# Fitting a minibinder to a winged helix-turn-helix domain

A greasy isoleucine sits on one helix of this target, a winged helix-turn-helix domain-containing protein from Balneolaceae, amid polar and charged neighbours. Our binder has 71 residues. Every structure and binding effect here comes from computation rather than measurement.

Target: MNSSKKKIQIKQVLDELKQEPATSMMLSIRTGILRCNCTRYLNKLEGQGRVTVTKEDKCAVTGYTAKYYSAKPEHFPPETQSNLFGPQRCQV

Starting binder: SVSRIKRRVIRKARRLIRKSRGDEQLQDFGWQILETAEETDNEEGLRLFARAVSRQLARVAAEEDEEDEDD

Structure prediction before any mutation:
Amino acid sequence: MNSSKKKIQIKQVLDELKQEPATSMMLSIRTGILRCNCTRYLNKLEGQGRVTVTKEDKCAVTGYTAKYYSAKPEHFPPETQSNLFGPQRCQV
Amino acid sequence: SVSRIKRRVIRKARRLIRKSRGDEQLQDFGWQILETAEETDNEEGLRLFARAVSRQLARVAAEEDEEDEDD
């Protein structure tokens, strides 16, 4: 509906993730943004390379398994393919 | 004890919905908290919900300079 509201909310989500990794529900309770909107914003930010999924673990709020997102540079994988990249054919 | 905390969260969320007329985002947030609190058995998570709702209630109170109805 309001693209200006969405841009403001996306910035709020990004700012939270620069501080600590969080699930969509954690972001929702900290920002006041609906969880479903937080999920949509996370998808956009991830596609833009601004955030990444660091792990899937139990959410500290709900206790259910959820993705944790982060905007901290140290949490971005340098590449997601290094483990499967060619010369790692060590015997398993 | 978890049921008691859930009822407290729901009561606060209903108050937020009542006090946030004209702010569709806060009303939807209040409803989200009601629904999510019913699914949550984590006492620490429920306390975080209560704190989050209280923070929004404080913002609403600070922004509205009109009379408090019955507080």

Each mutant is made from, and compared with, the best design so far, called the template. Residues belong to the binder unless marked as the target's.

## Mutant 1

Q: True or false: Q32S with T36A changes binding very little.

A: False; predicted binding deteriorates, and no reliable pose emerges. On helix 2, Q32 hydrogen-bonds to target S28 and the target R35 backbone, while T36 only grazes target M25. Serine may be too short to keep those bonds.

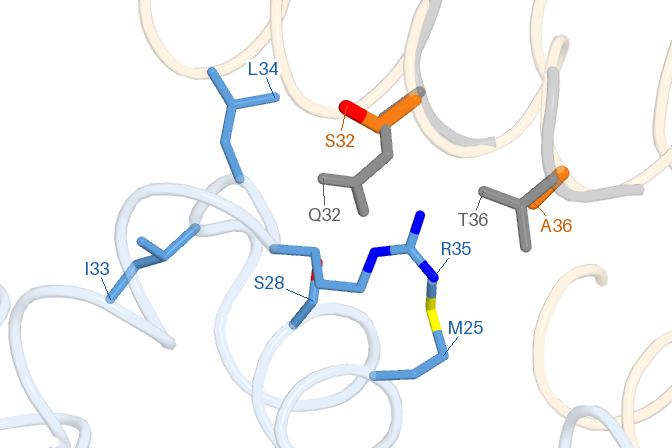
Q32S and T36A, laid onto the template's pose near target M25, S28 and R35, with old side chains gray, new ones orange and target residues blue. Throughout, dashed lines are the polar contacts of just the one model drawn; the discussion ignores those that don't recur across predictions.

## Mutant 2

Q: Would you call F29Y, I33L and G45A a gain or a loss?

A: A predicted loss, with no trustworthy pose. F29, on helix 2, rests against target I29 and G32, where an added hydroxyl may fit poorly. I33 and G45 make only glancing contacts.

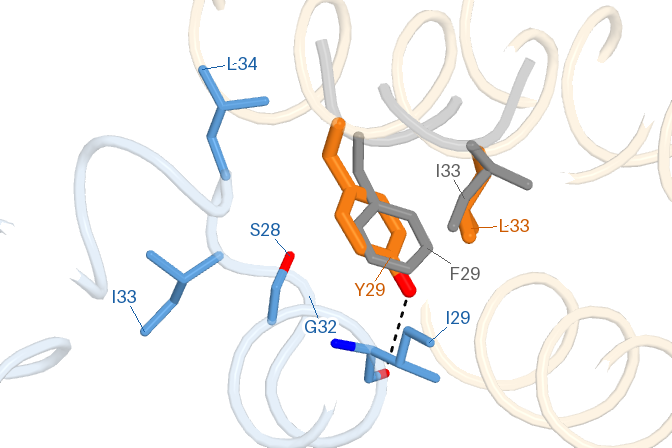
F29Y and I33L beside target I29 and G32.

## Mutant 3

Q: How do you rate F29Y, E39T and G45A?

A: Harmful, the prediction suggests, and the pose is again uncertain. E39 has no lasting target contact. Suspicion falls on the recurring pair, F29Y and G45A, although neither is tested alone.

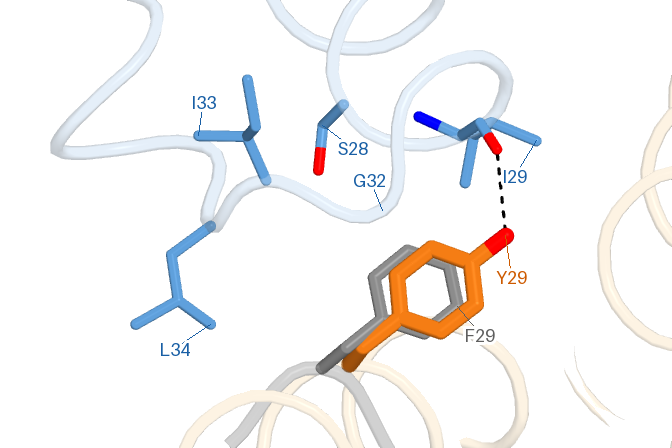
F29Y near target I29 and G32.

## Mutant 4

Q: How do Q25D, I33Q and N42Y affect the bound state?

A: Its predicted stability is about the same, so the template stays. D25 trades a hydrogen bond to target Q9 for a salt bridge with target K5. In the binder's loop, Y42 lies along target A60 to G63, giving up backbone hydrogen bonds. Q33 remains marginal. Gains and losses may cancel.

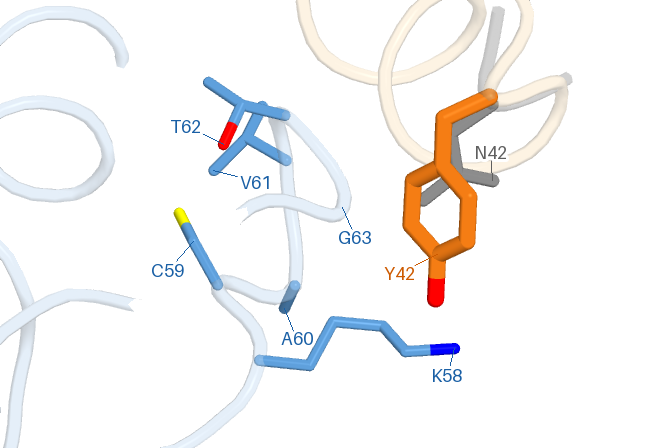
N42Y against the target loop around A60, V61 and T62.

## Mutant 5

Q: Is this binder improved by Q25E, T36V and A52S?

A: It appears so in the prediction, and this becomes the template. On helix 2, E25 keeps the bond to target Q9, adds one to target N37, forms a salt bridge with target K5 and contacts target L34. Glutamate plausibly combines glutamine's reach with aspartate's charge. On helix 3, S52 still touches target I29 and now hydrogen-bonds to its backbone. V36 makes no steady contact.

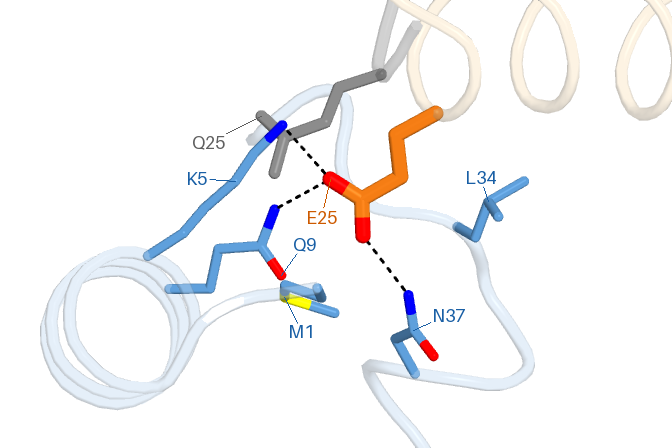
Q25E among target K5, Q9, L34 and N37.

## Mutant 6

Q: True or false: S20A with D28A changes binding very little.

A: False; predicted binding improves, and both are kept. Position 20, on helix 1, stays off the target. A28 leans on target L34 as D28 did, perhaps more comfortably without a charge beside the leucine. E25 loses its bond to target N37.

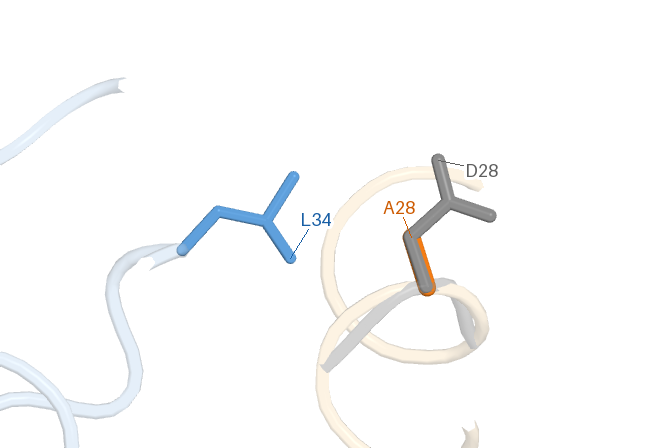
D28A next to target L34.

## Mutant 7

Q: In your view, is I33W with R55W a gain or a loss?

A: A large predicted loss, without a dependable pose. I33 only brushes target M25 and I29, so tryptophan may not fit. On helix 3, R55W removes a side chain that hydrogen-bonds to the target I29 backbone.

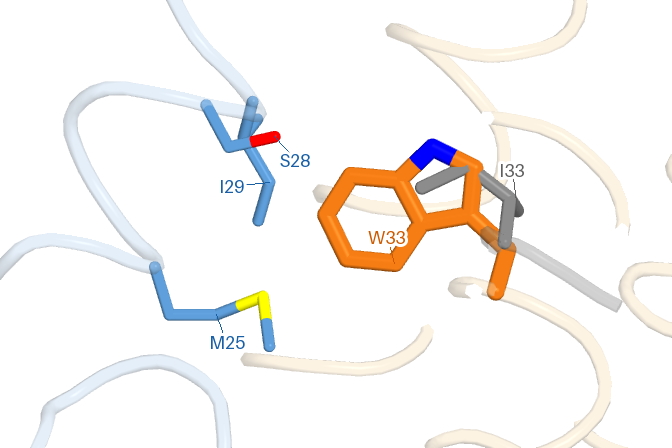
I33W near target M25, S28 and I29.

## Mutant 8

Q: What rating would you give L26A with R59F?

A: Neutral by prediction, so neither is kept. Position 26 makes no steady contact either way, and F59 drops only a faint touch on target T31. Q32 slips off target L34, apparently at little cost.

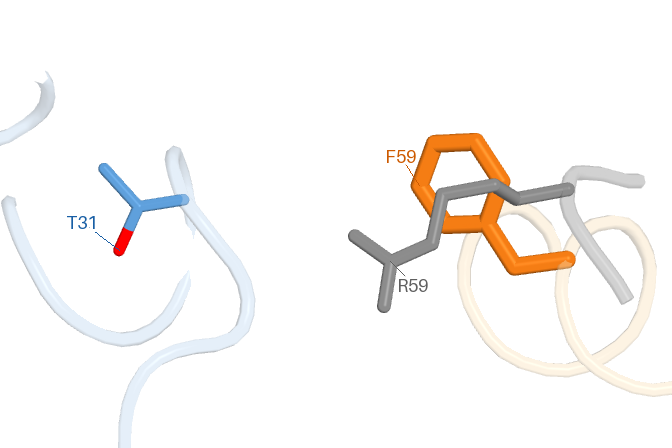
R59F near target T31.

## Mutant 9

Q: What impact do W31R, A50L and S52Q have on the bound state?

A: The modelled bound state is destabilised. Q52 keeps the backbone bond to target I29 but leans on target G32 instead. E25 and R55 lose their bonds to target Q9 and I29 respectively, though Q32 and T40 gain contacts. Positions 31 and 50 stay off the target, but could affect the binder's fold.

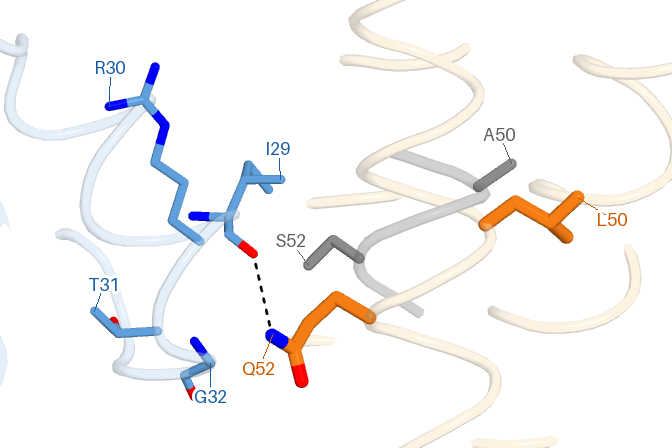
S52Q and A50L, with target I29 to G32.

## Mutant 10

Q: Do F29L and S52A improve this binder?

A: It appears not; predicted binding worsens sharply, and no convincing pose remains. A52 cannot make serine's hydrogen bond, but the starting design docks with alanine there. Losing the F29 ring against target I29 and G32 therefore seems the greater cost.

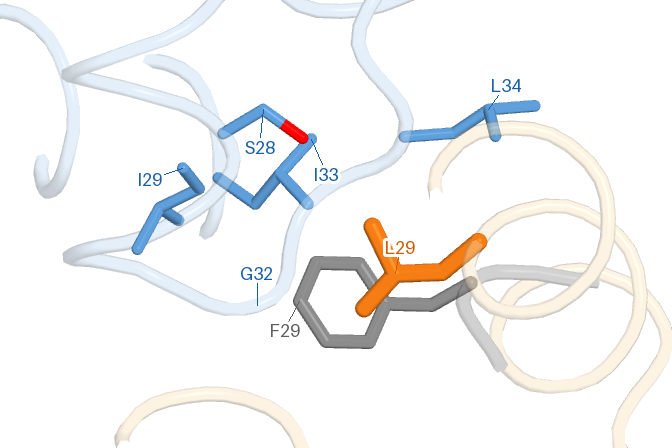
F29L beside target I29 and G32.

## Mutant 11

Q: True or false: E25K with Q56H changes binding very little.

A: False; predicted binding deteriorates greatly, leaving the pose unresolved. E25 pairs with target K5, which would probably repel a lysine. Q56, on helix 3, only skims target G32.

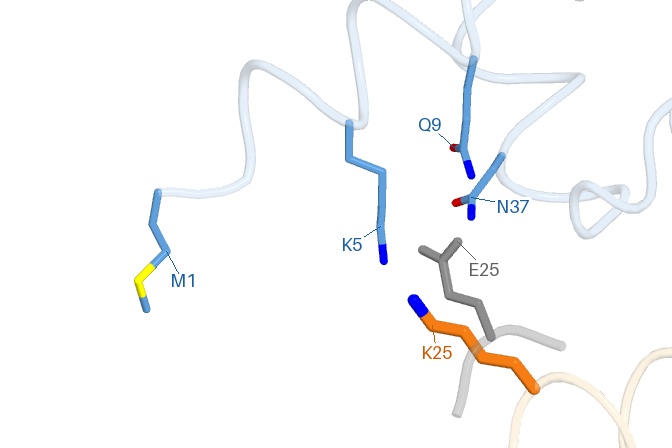
E25K near target K5 and Q9.

## Mutant 12

Q: Are A28L, F29Q and S52F together a gain or a loss?

A: Seemingly a loss, and the modelled pose shifts. L28 leaves target L34, Q29 turns to hydrogen-bond with target S28 and R35, and F52 lies on target G32 without serine's bond. E25 loses target K5 and Q9, and Q32 loses target S28. The new contacts apparently fail to compensate.

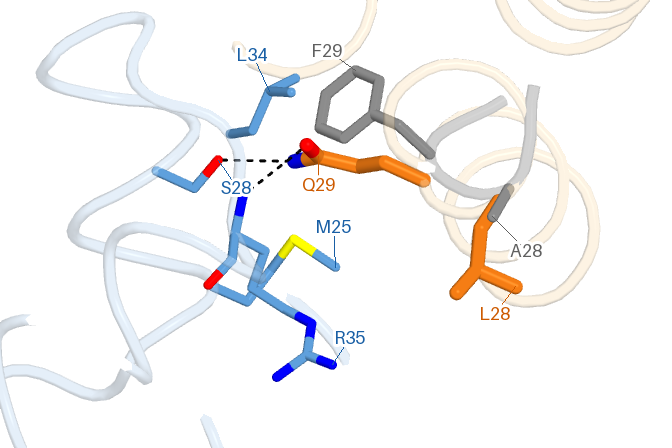
F29Q and A28L near target S28, L34 and R35, with the old binder laid onto the new pose.

## Mutant 13

Q: How would you rate L26Y, A28E and F29L?

A: Very harmful by prediction, with no credible pose. L26 has no steady contact to lose, but A28E restores a charge where alanine meets target L34, and F29L again removes the ring. Either could be responsible.

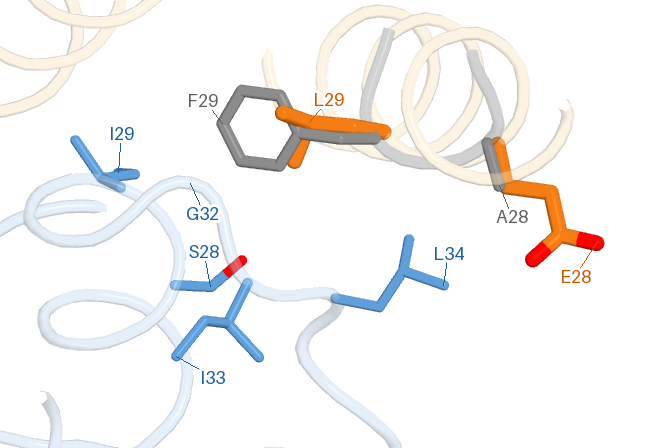
F29L and A28E near target I29, G32 and L34.

## Mutant 14

Q: How would you characterise the effect of Q27R and L48A on the bound state?

A: It is predicted to be stabilised, giving a new template. Position 27 stays off the target. On helix 3, L48 presses on target I29, whereas A48 only grazes target I29 and V61. Q32 exchanges packing on target L34 for target M25, and E25 releases target Q9. These contacts do not explain the gain.

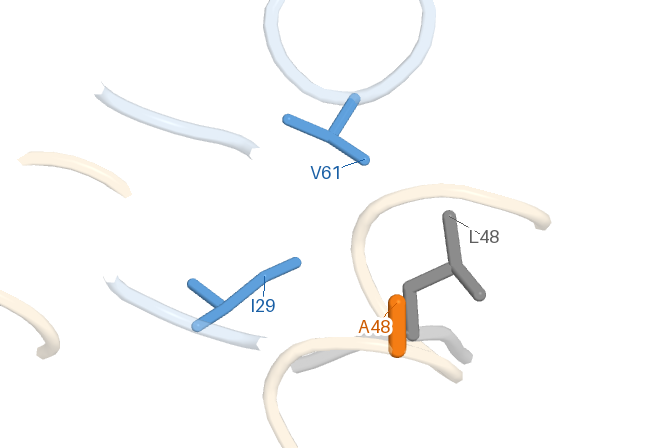
L48A beside target I29 and V61.

## Mutant 15

Q: Is the binder improved by R4L and A61G?

A: The prediction says so, and both carry forward. Neither position, on helix 1 and in a loop respectively, holds onto the target. E25 regains target Q9 and L34, so the effect may be indirect.

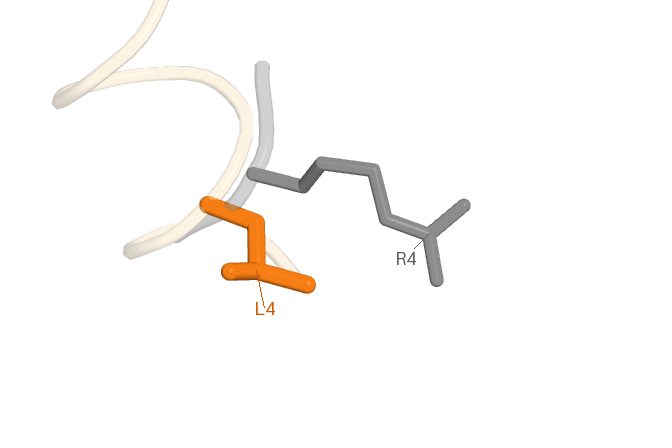
R4L, with no target residue close enough to draw.

## Mutant 16

Q: True or false: V9I, A48E and F49I change binding very little.

A: False; predicted binding improves, and all three are kept. E48 lies against target I29 and forms a salt bridge with target R30, plausibly suiting a hydrophobic patch with a charged edge. I49 preserves the packing of F49 on target I29 and V61, while I9 stays off the target.

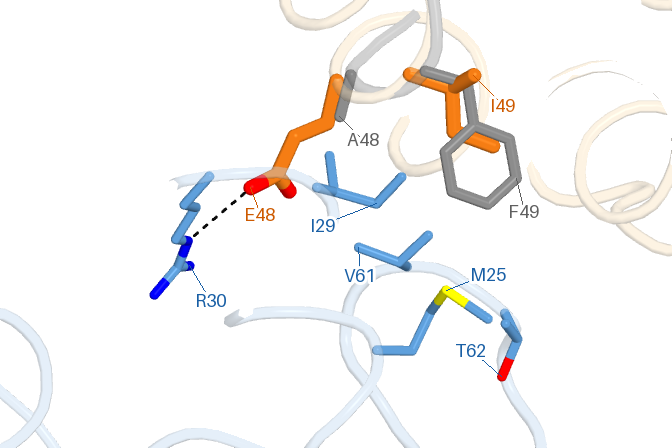
F49I and A48E among target I29, R30 and V61.

## What this target wants

Mutant 16 is the best design overall, predicted to bind far better than the start and with a confident interface.

Final binder: SVSLIKRRIIRKARRLIRKARGDEELRAFGWQILEVAEETDNEEGLREIARSVSRQLARVGAEEDEEDEDD

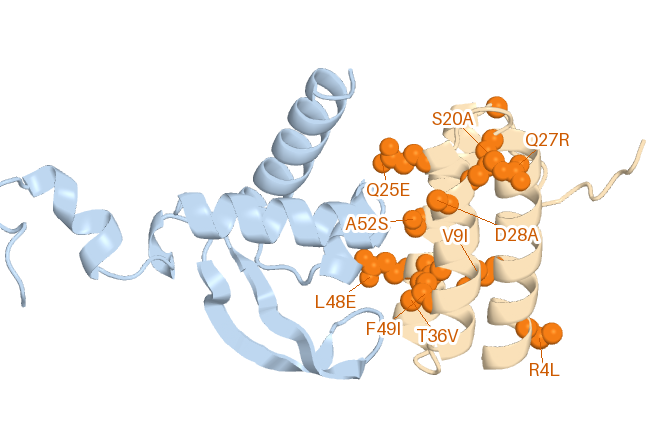
The final complex, with the target pale blue, the binder pale orange and side chains that differ from the start as orange spheres.

Substitutions always arrive in groups, so individual preferences are inferences. On helix 2, the predictions favor glutamate at 25 for target K5 and Q9, a small nonpolar residue at 28 for target L34, phenylalanine at 29 over target G32 and I33, and glutamine at 32 for target S28 and R35. V36 meets target M25, and loop residue N42 bonds to the target A60 backbone.

On helix 3, they favor surrounding target I29: glutamate at 48 that also reaches target R30, a hydrophobic residue at 49 that also covers target V61, and serine at 52 and arginine at 55 bonding to its backbone.

They disfavor mutants that replace F29, shorten Q32, put lysine at 25 or a larger residue at 28 or 52, or bring tryptophans to 33 and 55 together.